# Interface mutations in a minibinder against a bacterial carrier domain-containing protein

An exposed isoleucine stands out from a helix of the target, a bacterial carrier domain-containing protein. Methionines and leucines extend this nonpolar surface, and charged residues line its edge.

Target sequence: MKNQDILNKVATSFSRVLEHNNFTLTESTTANDVDGWESITHMMIISDIEKSFNIKFKLMDLMNMDTVGDLIKAIDKELNAIHS

Starting minibinder, 94 residues: NPLLNNEKAKKLQKLVKETDNQLMGMVKNSGLKDEEHKKFFRIPIKRFIKNLERMVEKAAKTGTYKQQEAKIKEYRVALVEIFKDKIEYTRANE

All structures and effects on binding are computed rather than measured, and may be mistaken.

The binder meets the target with helices 2 and 3, which surround that isoleucine, Ile40. Each variant is made from and compared with the baseline, the best design so far, initially the starting minibinder.

## Ile82Gln+Lys86His

Predicted affinity is far lower with Ile82Gln+Lys86His. In the baseline, binder Ile82 rests against target Met43, Met44 and Ser47, while binder Lys86 forms a salt bridge with target Glu50 and a hydrogen bond to the Phe57 backbone. The variant cannot be placed reliably. Glutamine may be too polar for the methionines, and histidine too short and weakly charged to replace lysine.

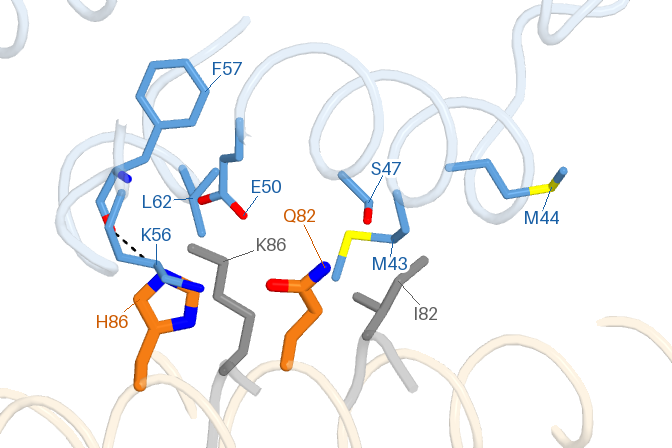
Ile82Gln+Lys86His is shown with old side chains in gray, new ones in orange and target residues, including Met43, Met44, Glu50 and Phe57, in blue. Only one of the repeated predictions is pictured each time, with dashes for its possible hydrogen bonds; only those that persist from model to model count as bonds in the text.

## Phe48Val+Tyr75Glu

Phe48Val+Tyr75Glu gives much lower predicted affinity. On binder helix 2, Val48 keeps target Ser39 and Ile40 but loses Met43, which binder Phe83 now touches. On helix 3, Glu75 lies against target Ile40 and Met44 as tyrosine did, plausibly a costly place for a charge. Binder Ala78 and Glu81 also lose their contacts.

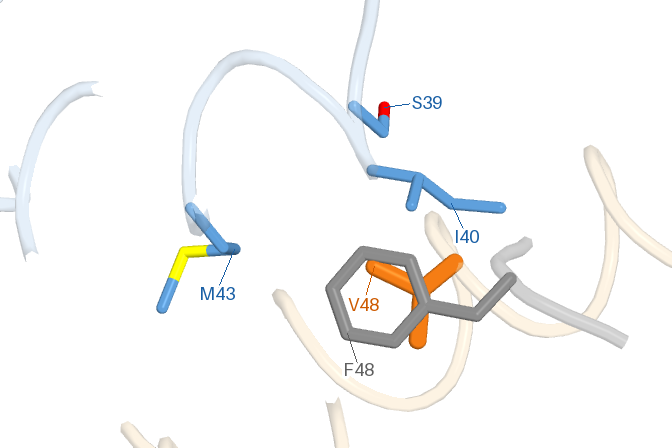
Phe48Val is shown beside target Ser39, Ile40 and Met43.

## Lys71His+Asp85Tyr

With Lys71His+Asp85Tyr, predicted affinity is far lower. Both mutations remove charges from helix 3, where binder Lys71 pairs with target Glu19, and binder Asp85 with target Lys56 despite the nearby Glu50. Losing these salt bridges may matter, but the modelled complex is too uncertain to tell.

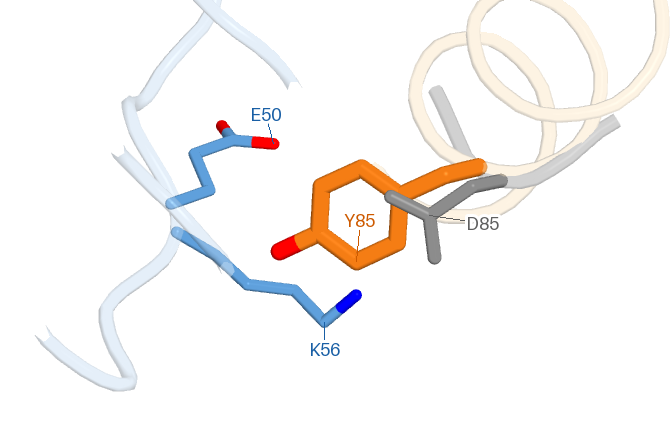
Asp85Tyr is laid onto the baseline's pose, near target Glu50 and Lys56.

## Lys38Glu+Asn51Leu

The Lys38Glu+Asn51Leu variant has lower predicted affinity. Binder position 38 has no lasting target contact in either form. Binder Asn51 hydrogen-bonds to target Glu38 and Ser39, whereas leucine keeps only the contact with Ile40, suggesting that this spot suits a polar side chain. The contacts of binder Leu52 and Glu81 disappear too.

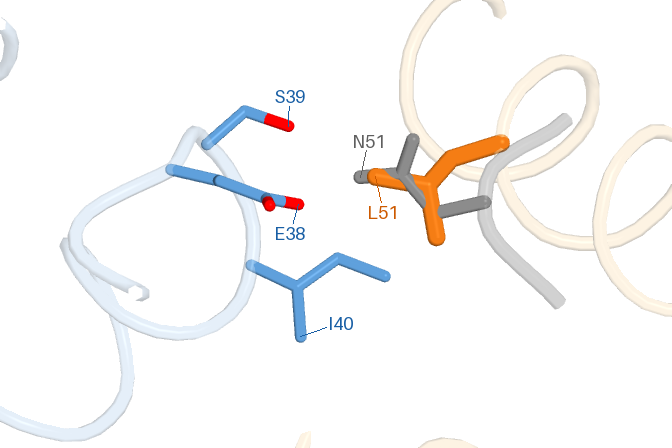
Asn51Leu appears with target Glu38, Ser39 and Ile40.

## Phe40Ala+Ile82Val

Phe40Ala+Ile82Val leaves predicted affinity much lower. In the baseline, binder Phe40 covers target Leu59, Leu62 and Met63, and binder Ile82 covers target Met43 and Met44. No dependable arrangement emerges for the variant. Trimming both side chains at once may leave too little nonpolar surface buried.

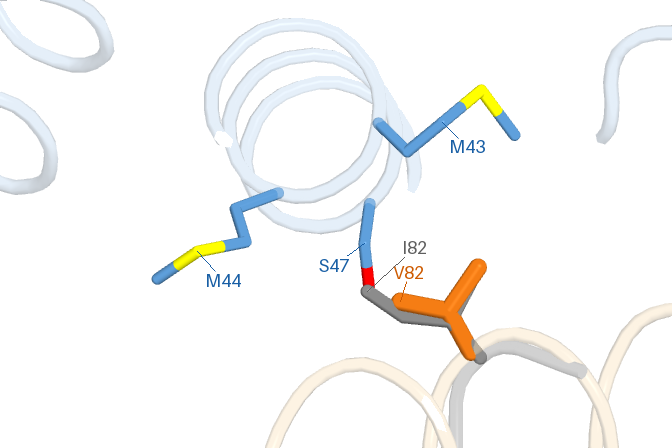
Ile82Val is shown against target Met43, Met44 and Ser47.

## Phe48Leu+Ile82Leu

For Phe48Leu+Ile82Leu, predicted affinity is far lower. Binder Leu48 retains the partners of phenylalanine, but Leu82 keeps only target Met43, giving up Met44 and Ser47. Binder Leu79 also leaves target Ile40, and the Glu81 salt bridge is lost. Leucine branches farther from the backbone than isoleucine, so shape may matter at position 82.

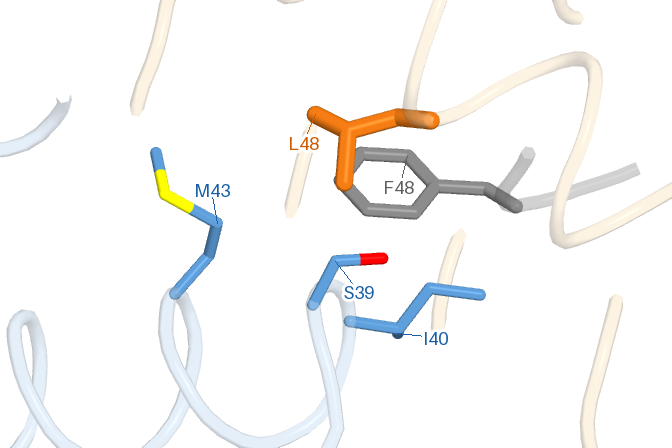
Phe48Leu is drawn with target Ser39, Ile40 and Met43.

## Leu52Val+Lys71Ala

Leu52Val+Lys71Ala results in much lower predicted affinity. Binder Leu52 normally touches target Ile40, which the shorter valine may not reach, and alanine cannot keep the salt bridge from binder Lys71 to target Glu19. Either loss could contribute, although the variant's position on the target is unresolved.

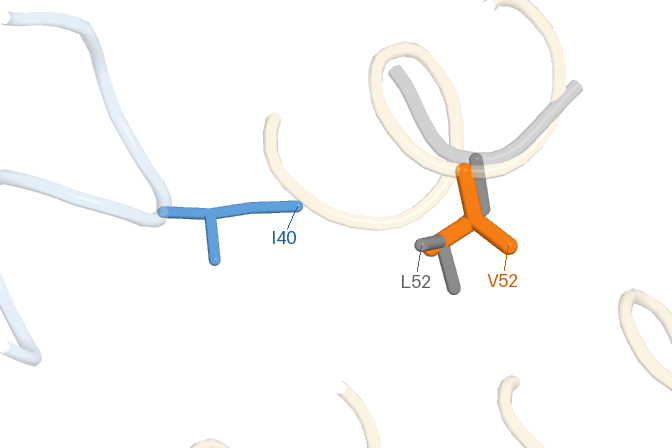
Leu52Val is overlaid on the baseline's pose beside target Ile40.

## Phe40Leu+Ile82Trp

Predicted affinity is far lower for Phe40Leu+Ile82Trp. Binder Leu40 keeps target Leu59 but trades Leu62 and Met63 for Met60. Binder Trp82 touches target Met43 and Leu62 and hydrogen-bonds to Ser47, yet target Met44 loses contact with binder positions 75, 78 and 82. The bulky indole may wedge helix 3 away from that methionine.

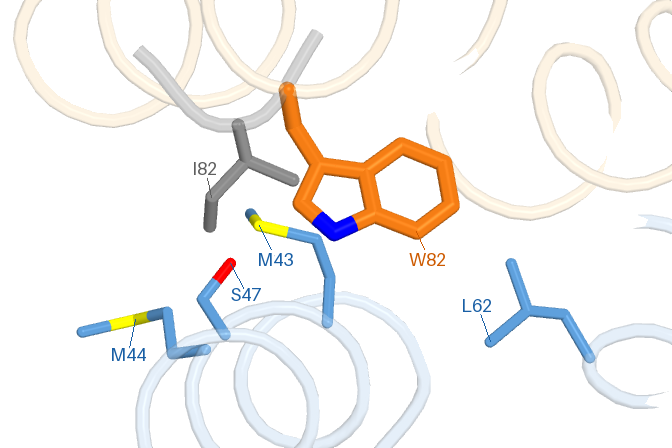
Ile82Trp is shown among target Met43, Met44, Ser47 and Leu62.

## Tyr75Trp+Tyr89Val

Tyr75Trp+Tyr89Val has much lower predicted affinity than the baseline. Binder Tyr75 lies on target Ile40 and Met44, and binder Tyr89 on target Lys56 and Lys58, but neither replacement holds a lasting contact. Binder Phe48 and Leu52 lose contacts as well. Tryptophan may be too large to settle in, and valine too short to reach the lysines.

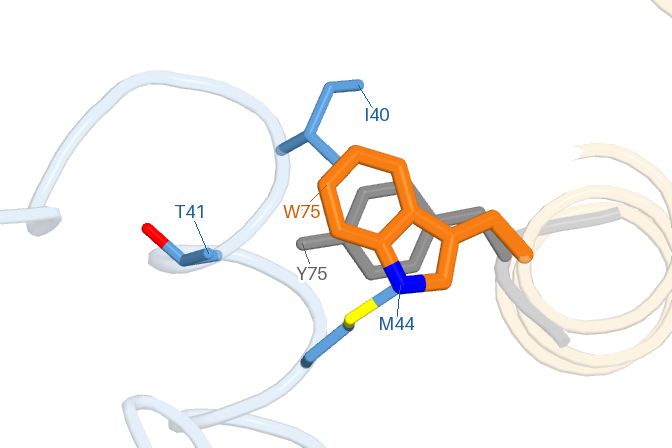
Tyr75Trp appears with target Ile40, Thr41 and Met44.

## Phe40Val+Glu81Gln

With Phe40Val+Glu81Gln, predicted affinity is far higher. Binder Val40 sits against target Leu59 and Met60, where phenylalanine met Leu59, Leu62 and Met63. Binder Gln81 gives up the salt bridge to target Lys51, and binder Asp85 loses both its attraction to target Lys56 and its repulsion from Glu50. A compact, branched side chain may fit the Leu59 patch more easily, but the contacts do not readily explain so large a gain. Both mutations are carried into the new baseline.

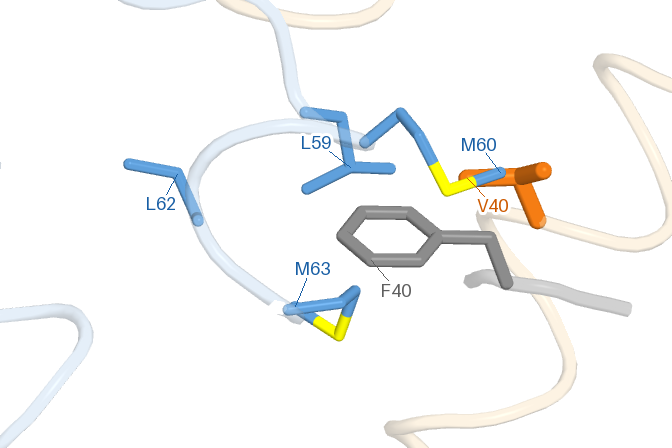
Phe40Val is shown with target Leu59, Met60, Leu62 and Met63.

## Glu74Lys+Lys86Arg

Glu74Lys+Lys86Arg makes predicted affinity much lower. Binder Lys74 turns a repulsion from target Glu19 into a salt bridge, but binder Lys71 loses its own bridge to that residue. Binder Arg86 keeps the bonds to target Glu50 and the Phe57 backbone while losing Leu62, and binder Val40 leaves target Met60. The variant appears to exchange one salt bridge for another while sacrificing nonpolar contact.

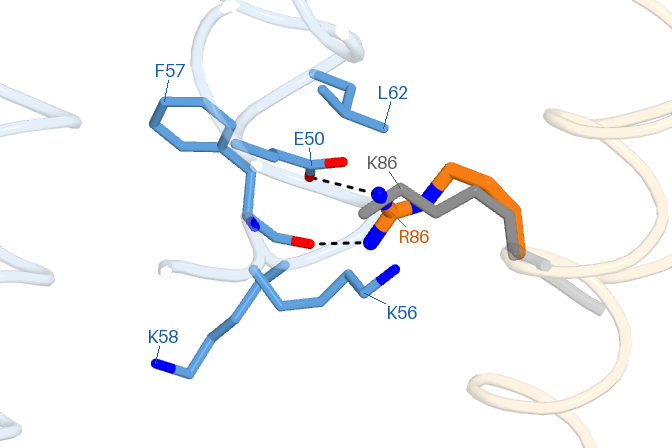
Lys86Arg is drawn near target Glu50, Phe57 and Leu62.

## Arg47Lys+Glu74Trp

The predicted affinity of Arg47Lys+Glu74Trp is far lower. In the baseline, binder Arg47 leans on target Ser39, and binder Glu74 sits near the like-charged target Glu19. Tryptophan removes that repulsion but brings a large ring to a polar edge, while lysine offers less surface than arginine. Without a trustworthy model of the complex, the cause stays open.

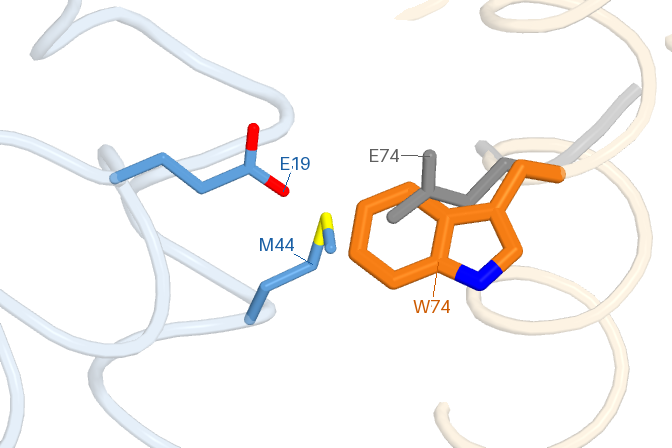
Glu74Trp is laid onto the baseline's pose, with target Glu19 and Met44.

## Phe41Ile+Leu79Arg

Phe41Ile+Leu79Arg yields much lower predicted affinity. Binder Phe41 ordinarily touches target Leu59, and binder Leu79 touches target Ile40. The variant has no well-defined placement. Burying a charged arginine beside Ile40 is a likely penalty, though loss of the ring at position 41 may add to it.

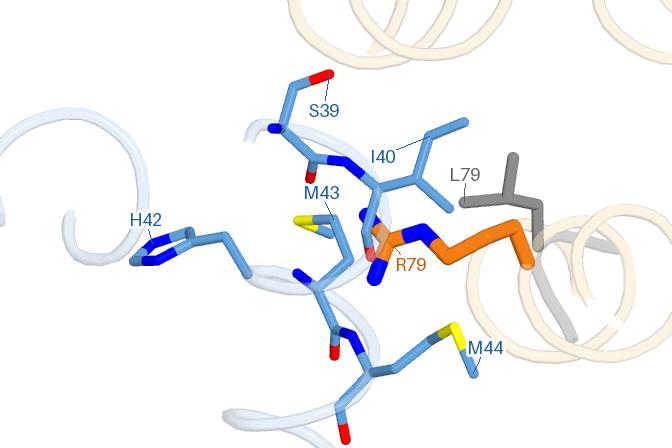
Leu79Arg is superimposed on the baseline's pose, near target Ile40, Met43 and Met44.

## Leu79Trp+Ile82Trp

For Leu79Trp+Ile82Trp, predicted affinity is far lower. The original binder residues sit a helical turn apart, Leu79 against target Ile40 and Ile82 against target Met43, Met44 and Ser47. Two tryptophans probably overfill this space, although the variant's bound geometry is uncertain.

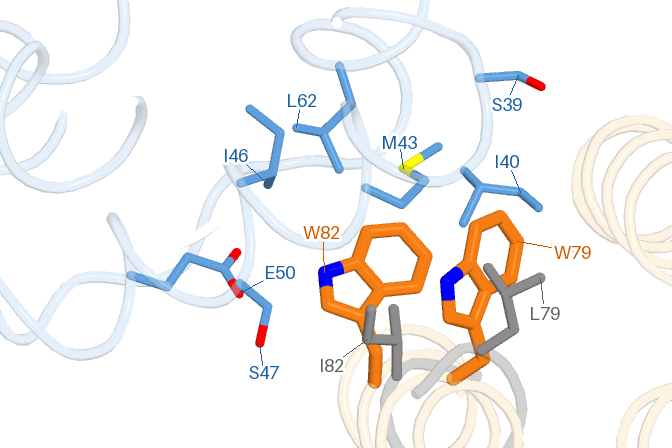
Leu79Trp+Ile82Trp is shown with target residues including Ile40, Met43, Ser47 and Leu62.

## Phe48Val+Gln81Glu

Phe48Val+Gln81Glu gives higher predicted affinity. Binder Val48 keeps target Ser39 and Ile40 and releases Met43, while the restored Glu81 only grazes target Lys51. Binder Asn51 now rests against target Ser39 and shifts its hydrogen bond to that residue's backbone. Binder His37 gains target Leu59, and binder Lys71 and Glu74 disengage from target Glu19.

The smaller valine may let helix 2 settle more snugly. Its earlier poor showing could reflect the accompanying Tyr75Glu, or the phenylalanine then at binder position 40. This variant becomes the baseline.

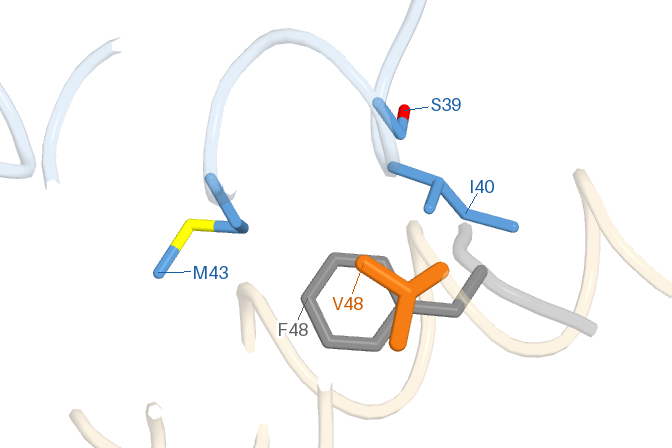
Phe48Val appears beside target Ser39, Ile40 and Met43.

## Met55Gln+Tyr89Arg

Predicted affinity is much lower with Met55Gln+Tyr89Arg. Binder position 55 loses a marginal contact with target Ile40. Binder Arg89 lies along target Lys56 as tyrosine did, but now puts two positive charges together, and binder Lys86 loses its hydrogen bond to the target Phe57 backbone. Repulsion may unsettle this end of helix 3, outweighing new hydrogen bonds to target Ser39.

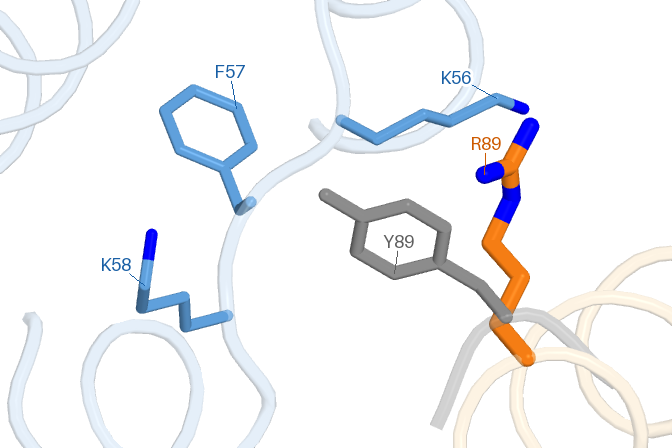
Tyr89Arg is drawn with target Lys56, Phe57 and Lys58.

## Arg54Thr+Tyr75Ala

Arg54Thr+Tyr75Ala leaves predicted affinity about unchanged. Binder position 54 loses a faint contact with target Glu38. Binder Ala75 keeps target Ile40 but not Met44, while binder Leu79 gains target Met43, perhaps in compensation. The tyrosine ring thus seems dispensable in this setting. Neither mutation is carried forward.

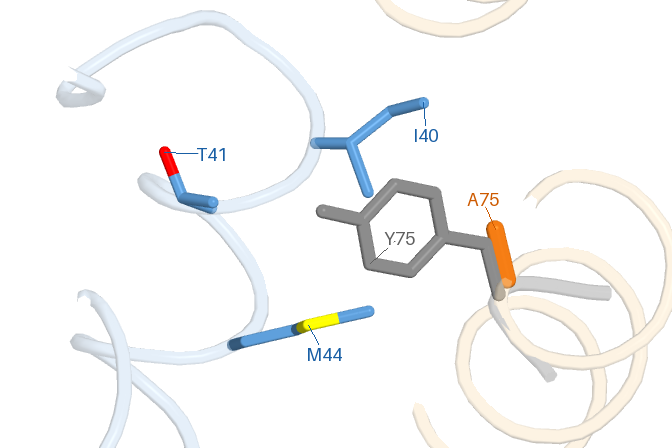
Tyr75Ala is shown beside target Ile40, Thr41 and Met44.

## Lys86Arg+Thr90Asn

The Lys86Arg+Thr90Asn variant has lower predicted affinity. Binder Arg86 reproduces the contacts of lysine with target Glu50, Phe57 and Leu62. Target Leu59, however, loses binder His37 and a light touch from binder Thr90. These small changes explain the result only in part, though arginine's broader tip may fit less well. The baseline stands.

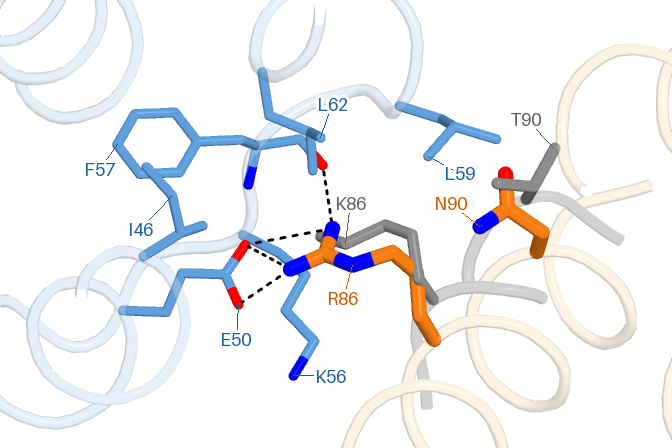
Lys86Arg+Thr90Asn appears with target residues including Glu50, Phe57, Leu59 and Leu62.

## The best design: Phe40Val+Phe48Val

Final sequence: NPLLNNEKAKKLQKLVKETDNQLMGMVKNSGLKDEEHKKVFRIPIKRVIKNLERMVEKAAKTGTYKQQEAKIKEYRVALVEIFKDKIEYTRANE

Because position 81 returns to glutamate, the best design differs from the start only by Phe40Val+Phe48Val, both on helix 2. Its predicted affinity is far higher than that of the start, and its interface is modelled with confidence. Binder Val40 touches target Leu59, Met60 and Met63, and binder Val48 touches target Ser39 and Ile40. Neither mutation is tested alone, so the gain belongs to the pair.

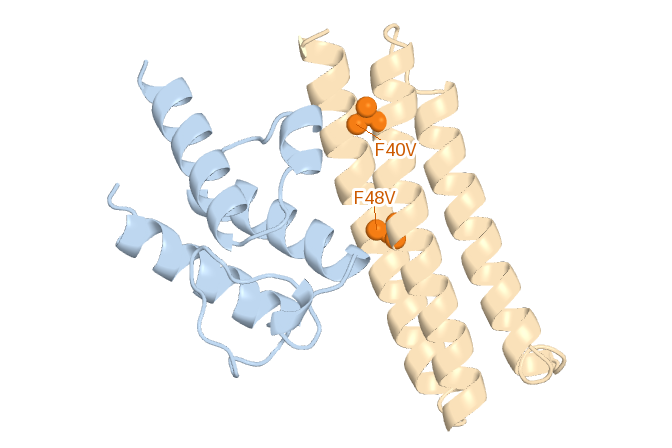
The whole final complex is shown with the target in pale blue, the binder in pale orange and the side chains changed by Phe40Val+Phe48Val as orange spheres.

## What the target wants from a binder

The predictions favor closely fitted nonpolar side chains over two patches. Binder Val48, Leu52, Leu79, Ile82 and Phe83 cover the target helix bearing Ile40, Met43 and Met44, while binder Val40 and its neighbors cover target Leu59, Met60 and Met63. Valines at binder positions 40 and 48 together do better than phenylalanines. Isoleucine appears preferred at 82, although every replacement there comes with a second mutation. Position 75 seems to accept tyrosine or alanine.

Around these patches, the predictions favor binder Asn51 for hydrogen bonds to target Glu38 and the adjoining backbone, binder Lys86 for target Glu50 and the Phe57 backbone, and an uncharged binder Tyr89 along target Lys56. The outer salt bridges to target Glu19 and Lys51 look less important, since each is lost in a variant with higher predicted affinity.

As far as paired mutations can show, the changes to avoid in the binder are tryptophan at 75, 79 or 82, charge at 75 or 79, a polar residue at 82, leucine at 51, histidine or arginine at 86, and a positive charge at 89.